Biochemist: The target is a winged helix-turn-helix transcriptional regulator from Cylindrospermopsis: MPTSLHTTSYLMAQTFHALSDPIRIAVIELLRHRELCVCDLCNALGISQSKLSFHLKILKQTSLVVNRQEGRWIYYSLNLGQFQILEQYLQDIRVNSPVLPLTSFCE

The starting nanobody, numbered sequentially along its chain: QVQLVETGGGLVQTGGSLRLSCKASGRTSDILIMGWFRQAPGKERDFVAKIVLVADLTTYADSVKGRFTISRDNASNMVYLLMNNLKPEDTAVYYCAALSPGSSRIGIENGYDYWGQGTQVTVSS

Modelled complex:
Amino acid sequence: MPTSLHTTSYLMAQTFHALSDPIRIAVIELLRHRELCVCDLCNALGISQSKLSFHLKILKQTSLVVNRQEGRWIYYSLNLGQFQILEQYLQDIRVNSPVLPLTSFCE
Amino acid sequence: QVQLVETGGGLVQTGGSLRLSCKASGRTSDILIMGWFRQAPGKERDFVAKIVLVADLTTYADSVKGRFTISRDNASNMVYLLMNNLKPEDTAVYYCAALSPGSSRIGIENGYDYWGQGTQVTVSS
């Protein structure tokens, strides 16, 4: 089964997992207004480049961030298209879930 | 706009302890990082400690590691600096500072958007 509804749900679950870490949330908050290089992120967060690279890899693998290289500097920025996908998923739940009452009685 | 007010400074003998407090008010949802800095007479303002609020990530200057602890109260927009085993070299005006995630100062050493007015700490021999 190369493509299924479960494949889409699995990718969504991985994306929410990437967001569930406080360090990765801090990275996202720092990137909200402009791209930043790895050294700027390390300095702001007070963590090593190896620790930051671990978190950036997770964010990149789930397409929440993108990078570009300019000379020896690597810059990261948010991938807003992926955030739109997350927003649409949550909006569909909120708008299109009937949440009907139980039709049987508990005795 | 964010306002920062430091309290808890004073005179203490060598080896003593103080706890500084910083209360943030205003648009505090715009704050990602809070820090403590100090400035001795005739010297530049030096970094002491910072905390990345969402992650509770703390960083300390080497001169205070093991003696000072930065912490925060989740409920009250308060950040604290517990200073133990104080030395005369710790004598300075201590400033609370805050950095927003949109700041153009991100990446600039000691670059913070908001500053308190400072509180004097004096350590006597």

Structural biologist: Every structure and binding outcome here is a computational prediction, with no measurement behind it.

Biochemist: True or false: the nanobody with V52→P and S103→F is predicted to bind less tightly than the starting design, our incumbent.

Structural biologist: True, far less tightly, and no reliable pose emerges. V52 in CDR2 rests against target L45, while S103 in CDR3 only grazes target R34. Proline may distort the backbone, or phenylalanine may crowd the interface; the pair leaves that open.

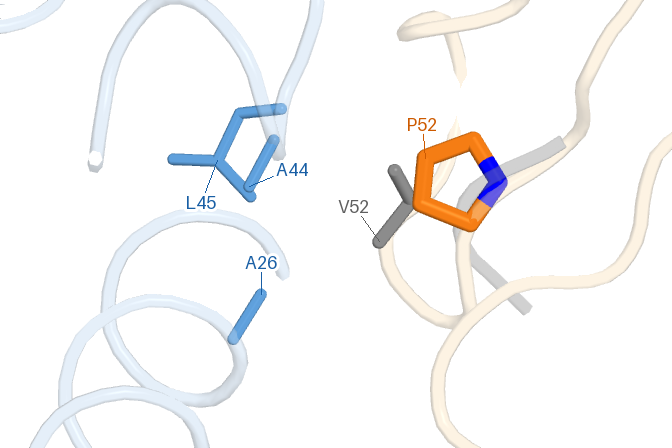
V52→P overlaid on the earlier pose near target A26, A44 and L45, with the old side chain gray, the new one orange and target residues blue. Here and below, any dashes link polar atoms that lie close in one sampled model; the text counts only contacts that most of the models share.

Biochemist: If the binder carried V54→Y and P101→Y, would predicted binding get stronger?

Structural biologist: No, it would weaken greatly, leaving no dependable placement. V54 in CDR2 lies on the target's helical I25 and A26, and P101 in CDR3 meets target E29. These compact residues may occupy spaces too tight for aromatic rings.

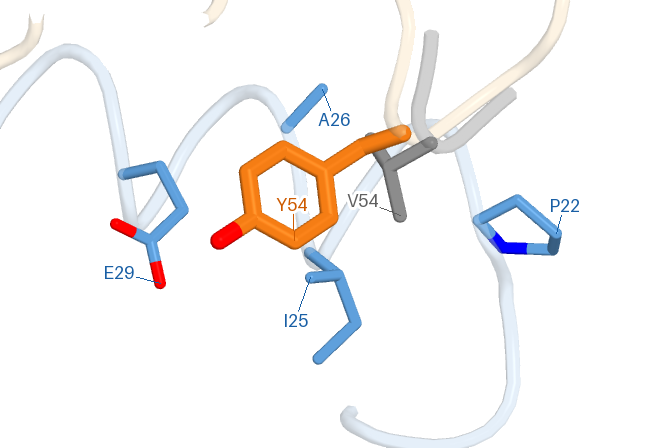
V54→Y beside target P22, I25, A26 and E29.

Biochemist: Do I33→F and S103→D cost us anything in modelled binding?

Structural biologist: Yes, a great deal, and the docking becomes uncertain. I33 in CDR1 sits against target A44, where phenylalanine may be too bulky. Aspartate could in principle pair with target R34, but nothing here shows that it does.

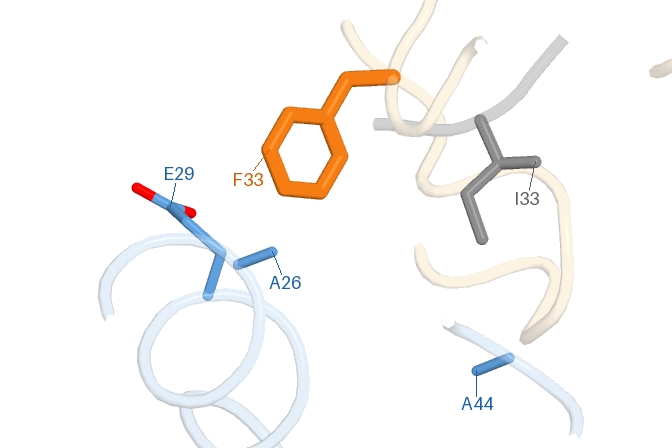
I33→F beside target A26, E29 and A44.

Biochemist: I'm deciding whether to order the variant with V54→I and I106→P. Is it predicted to bind better or worse?

Structural biologist: Neither, it's about the same, so the incumbent stays. I54 contacts target P22 and I25, where valine contacts I25 and A26. In CDR3, proline gives up I106's hydrophobic contacts with target L30 and L36. Binder A55 leaves target I23, but binder L32 reaches target A26 and P101 reaches target L30, which may compensate.

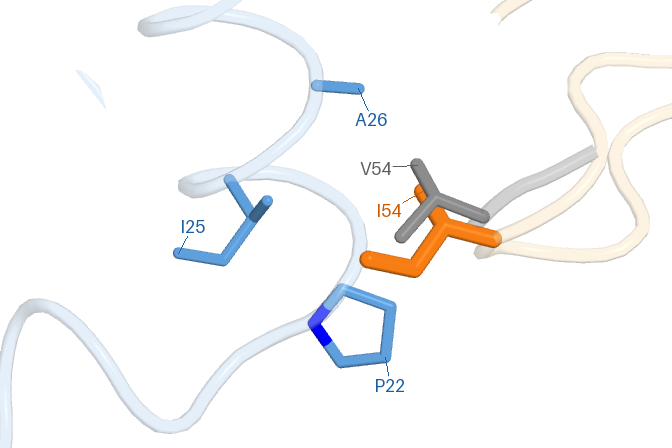
V54→I beside target P22, I25 and A26.

Biochemist: In the model, do L57→I and S103→A tighten or loosen the complex?

Structural biologist: They tighten it, and both edits enter the new incumbent. I57 in CDR2 keeps leucine's hydrophobic partners, target I23 and I47. A103 and P101 now make backbone hydrogen bonds to target R34, and I106 leans against it too. V54 picks up target P22, while A55 loses target I23. Closer seating of CDR3 may explain the gain, though neither edit can be credited alone.

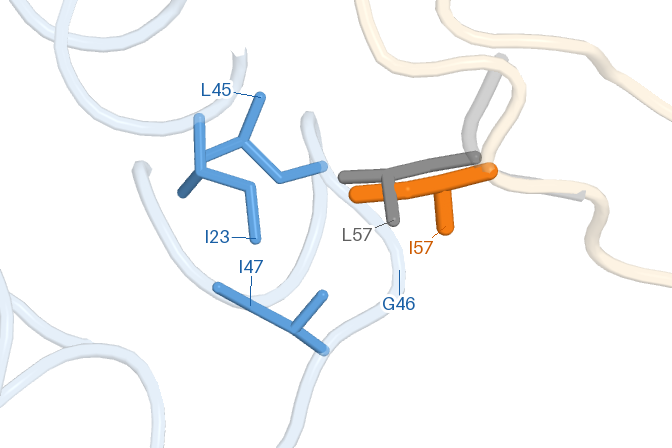
L57→I beside target I23, L45, G46 and I47.

Biochemist: True or false: on this new incumbent, V54→I with I106→P lowers predicted binding.

Structural biologist: False; it is roughly equal, and neither edit is kept. I54 trades target A26 for I25, and P106 lets go of target L30, R34 and L36. Both backbone bonds to R34 vanish, as does binder I33's contact with target A44. New packing, of binder L32 on target A26 and P101 on target E29 and L30, may offset that.

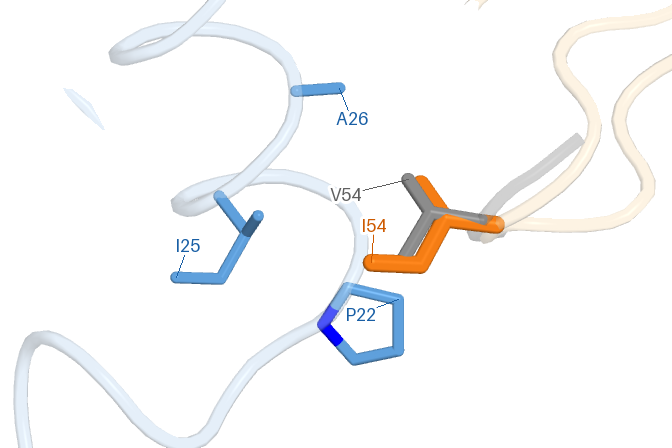
V54→I with target P22, I25 and A26.

Biochemist: If the binder carried V54→I and G102→Y, would modelled binding strengthen?

Structural biologist: No, it would weaken instead. I54 again shifts from target A26 to I25. G102 in CDR3 only brushes the target's loop residues H33 and R34, whereas tyrosine lies against target R32. These contacts don't explain the decline.

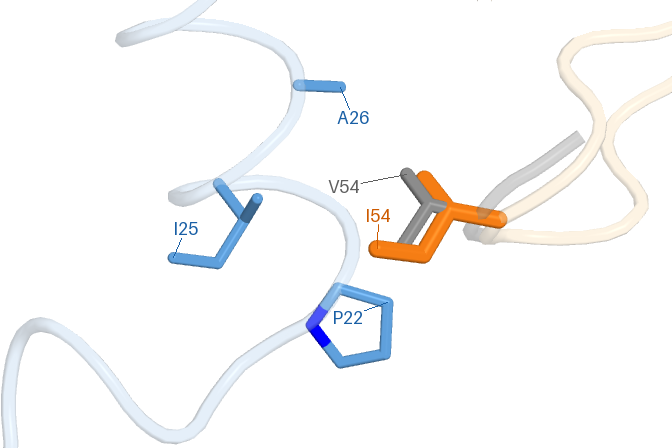
V54→I near target P22, I25 and A26.

Biochemist: Do G102→Y and S104→P cost any predicted binding?

Structural biologist: Yes, binding is lost. Y102 stacks against target R32 and hydrogen-bonds to it, and binder L32 and P101 gain target A26 and E29, respectively. Yet P101 loses its backbone bond to target R34, and I106 leaves that arginine too. Position 104 makes no lasting contact either way, so any effect of proline probably runs through CDR3's shape.

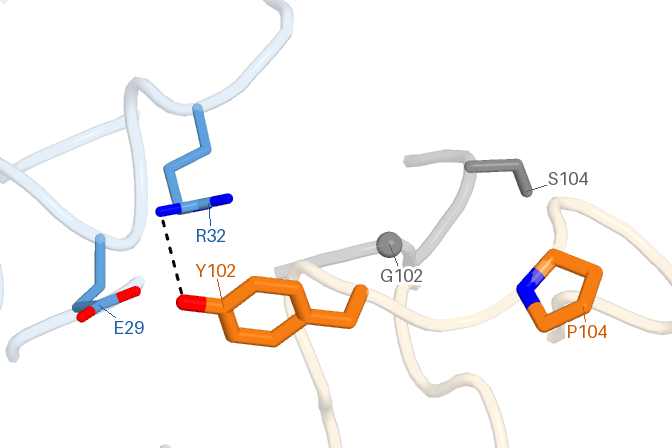
G102→Y and S104→P near target E29 and R32, with the old binder overlaid on the new pose.

Biochemist: Suppose I order K50→S with L99→Y. Should I expect better or worse binding?

Structural biologist: Much worse, with no convincing pose predicted. K50 in CDR2 hydrogen-bonds to the backbone of target N43 and A44, near a helix end, and serine is probably too short to reach. L99 in CDR3 only skims target L30, and tyrosine there could add crowding.

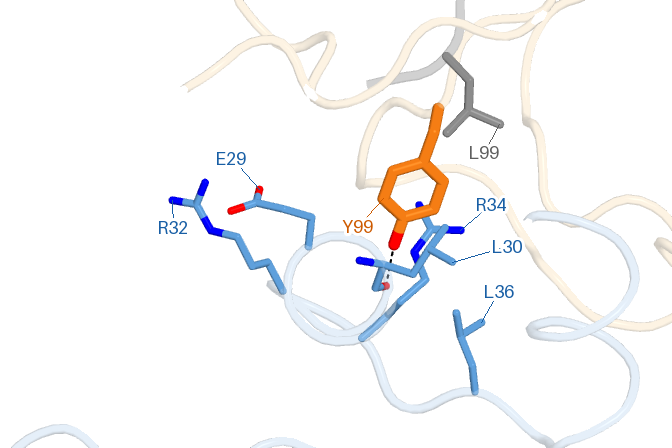
L99→Y near target E29, L30, R32, R34 and L36.

Biochemist: Do L32→P and V52→L tighten or loosen the modelled complex?

Structural biologist: They loosen it greatly, and no trustworthy pose remains. Binder L32 in CDR1 covers target E29 and L30, and proline would shorten its reach and constrain the loop. Leucine at 52 stays hydrophobic, but its different branching may fit target L45 poorly.

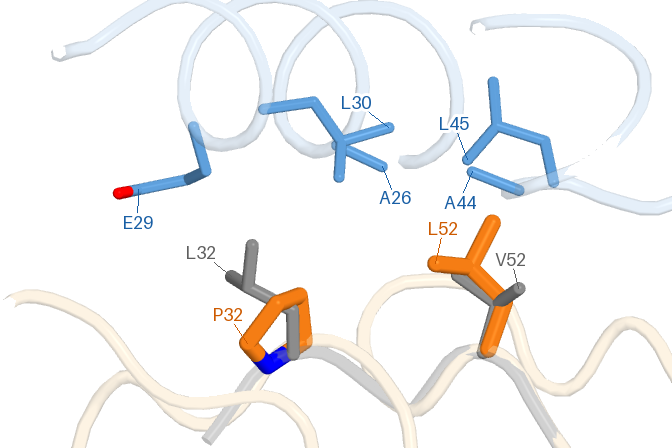
V52→L and L32→P overlaid on the earlier pose near target A26, E29, L30, A44 and L45.

Biochemist: True or false: the variant with T59→F and P101→G is predicted to bind less tightly than the incumbent.

Structural biologist: True, by a wide margin, and its placement is unresolved. T59 in CDR2 hardly meets target L45 and G46, while P101 rests on target R32 and bonds to R34 through its backbone. Glycine could slacken CDR3, or phenylalanine could obstruct the edge of the site.

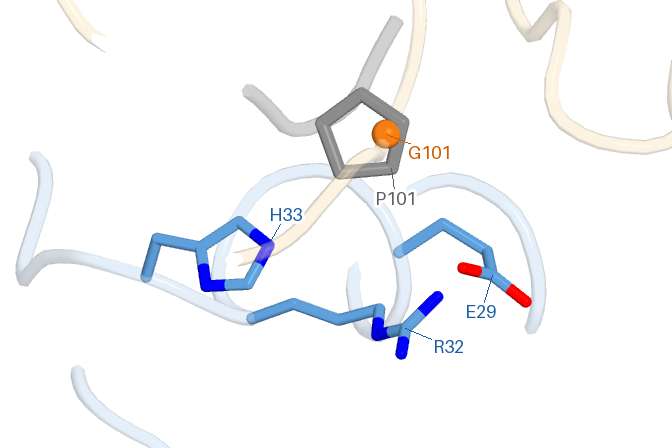
P101→G overlaid on the earlier pose near target E29, R32 and H33.

Biochemist: If the binder carried G102→Y and I108→A, would predicted binding get stronger?

Structural biologist: Yes, it would, and this becomes the incumbent. Y102 now settles against target H33, a plausible ring-to-ring contact, unlike its earlier placements on target R32. Position 108 in CDR3 has no persistent contact before or after. The gain comes despite losing both backbone bonds to target R34 and V54's contact with target P22. Trimming I108 might help the loop present the tyrosine, but that is inference.

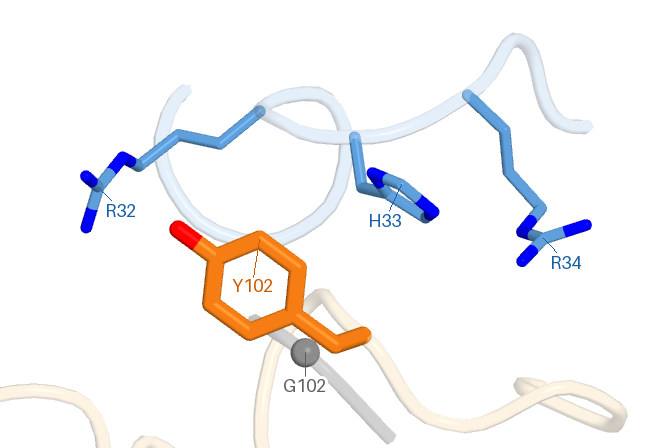
G102→Y beside target R32, H33 and R34.

Biochemist: Do V54→I and S104→P cost us anything in the predictions?

Structural biologist: Yes, binding falls sharply. I54 swaps target A26 for P22, and P104 loses serine's glancing touch on target R34. Y102 slides from target H33 to R32, I106 leaves target L36, and the incumbent's salt bridge between binder D30 in CDR1 and target R32 breaks. Since V54→I appears in neutral variants, I suspect the proline, without proof.

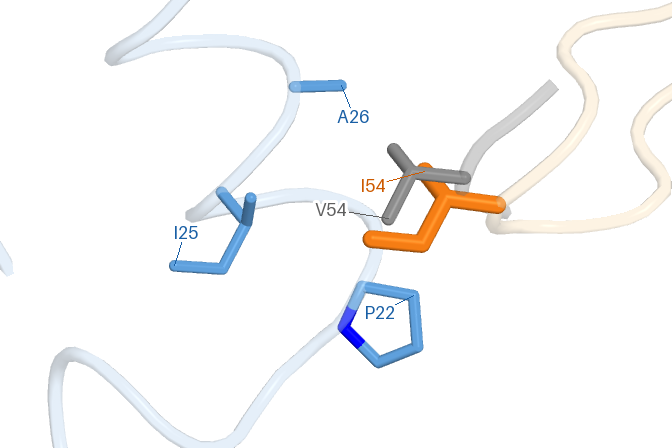
V54→I alongside target P22, I25 and A26.

Biochemist: Before I order P101→S with A103→S, is its predicted binding better or worse?

Structural biologist: Neither, it's about level, and the incumbent stands. S101 gives up proline's packing on target R32 and just brushes target E29 and H33. S103 makes a backbone hydrogen bond to target R34, which alanine only grazes in the incumbent. The changes may cancel, and proline is evidently dispensable in this pairing.

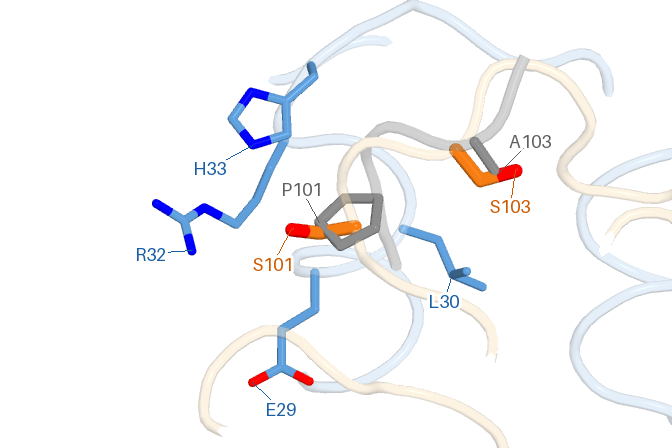
P101→S and A103→S near target E29, L30, R32 and H33.

Biochemist: In the model, do S104→P and I106→P tighten or loosen the complex?

Structural biologist: They loosen it considerably. P104 makes no stable contact, and P106 exchanges packing on target L36 for a faint touch on R34. Binder D30 loses its salt bridge, Y102 leaves target H33, and G107 in CDR3 loses its backbone bond to target N43. Added packing on target P22, A26 and E29 apparently cannot make up for a reshaped CDR3.

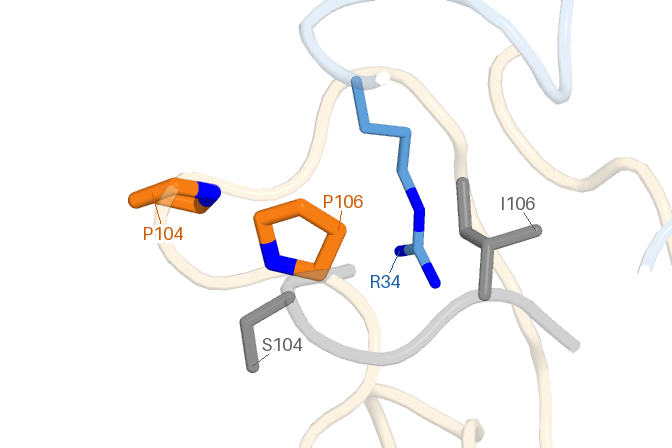
I106→P and S104→P near target R34, with the old binder overlaid on the new pose.

Biochemist: True or false: I106→K with G107→Q gives weaker predicted binding than the incumbent.

Structural biologist: True, much weaker. Neither new side chain finds a steady partner, so the contacts with target L36 and N43 disappear. Y102 drifts from target H33 to R32, and binder D30's salt bridge breaks. Charged lysine is a poor match for a leucine surface, and glutamine may disfavor a backbone shape that glycine allows.

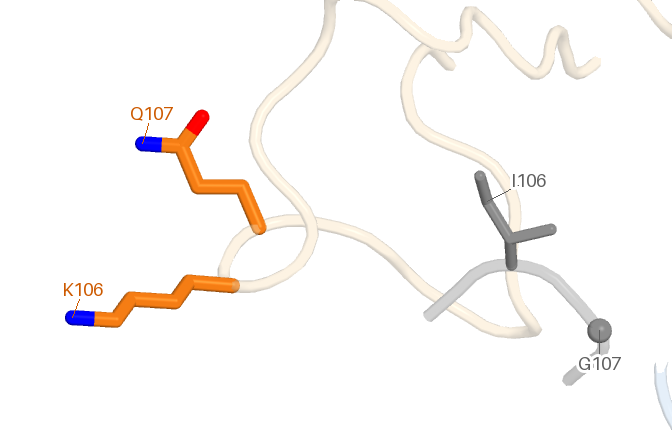
I106→K and G107→Q, with the old binder overlaid on the new pose and no target residue close enough to draw.

Biochemist: If the binder carried Y102→E and G107→L, would computed binding get stronger?

Structural biologist: No, it would weaken markedly. E102 still meets target H33, and L107 touches target L36 and D40 in place of glycine's bond to N43. The backbone bonds to target R34 return, but binder D30 and P101 both lose target R32, and binder I33 loses target A44. The missing ring or the added bulk at 107 could be responsible.

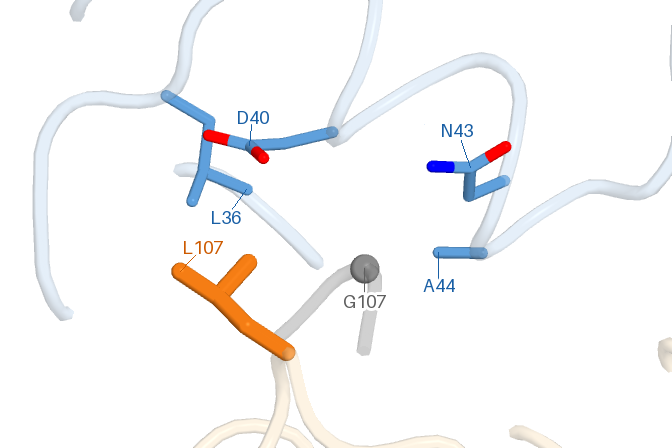
G107→L beside target L36, D40, N43 and A44.

Biochemist: Which design comes out best overall?

Structural biologist: The one carrying L57→I, G102→Y, S103→A and I108→A. Its predicted binding is far better than the starting design's, with moderate confidence in the interface.

Its sequence is: QVQLVETGGGLVQTGGSLRLSCKASGRTSDILIMGWFRQAPGKERDFVAKIVLVADITTYADSVKGRFTISRDNASNMVYLLMNNLKPEDTAVYYCAALSPYASRIGAENGYDYWGQGTQVTVSS

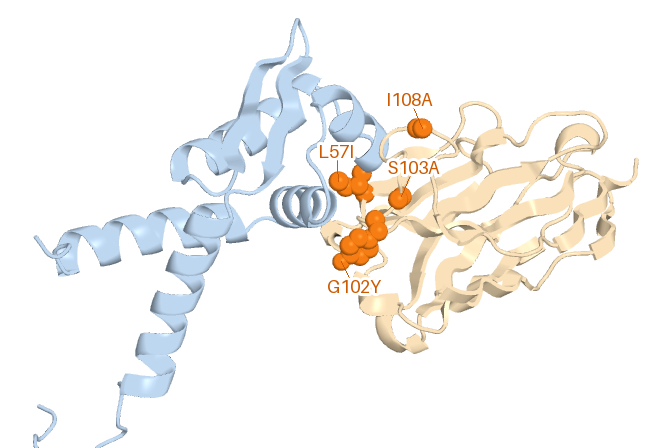
The final complex, with the target pale blue, the binder pale orange and side chains that differ from the start as orange spheres.

Biochemist: So what does this target want from a binder?

Structural biologist: The predictions favor compact hydrophobic side chains over its helices. Binder L32 covers target E29 and L30, I33 meets A44, and V52 meets L45. Binder V54 lies on target I25 and A26, A55 on P22, and I57 on I23 and I47. Polar anchors complete the fit: the long binder K50 reaches the backbone of target N43 and A44, and acidic binder D30 pairs with target R32.

In CDR3, they favor tyrosine at 102 against target H33, together with alanine at 108. Positions 101 and 103 suit small residues, with serines tolerated as a pair. Hydrophobic I106 covers target L36, although earlier designs tolerate its loss, and glycine at 107 bonds to target N43.

The models argue against proline at 104, larger residues at 107, replacing V52 or shortening K50, and aromatics at 33, 54, 59, 99, 101 or 103. Every edit comes paired with another, so these warnings are inferences. Extra contacts alone don't ensure better predicted binding, especially when binder Y102 leaves target H33 or the D30 salt bridge breaks.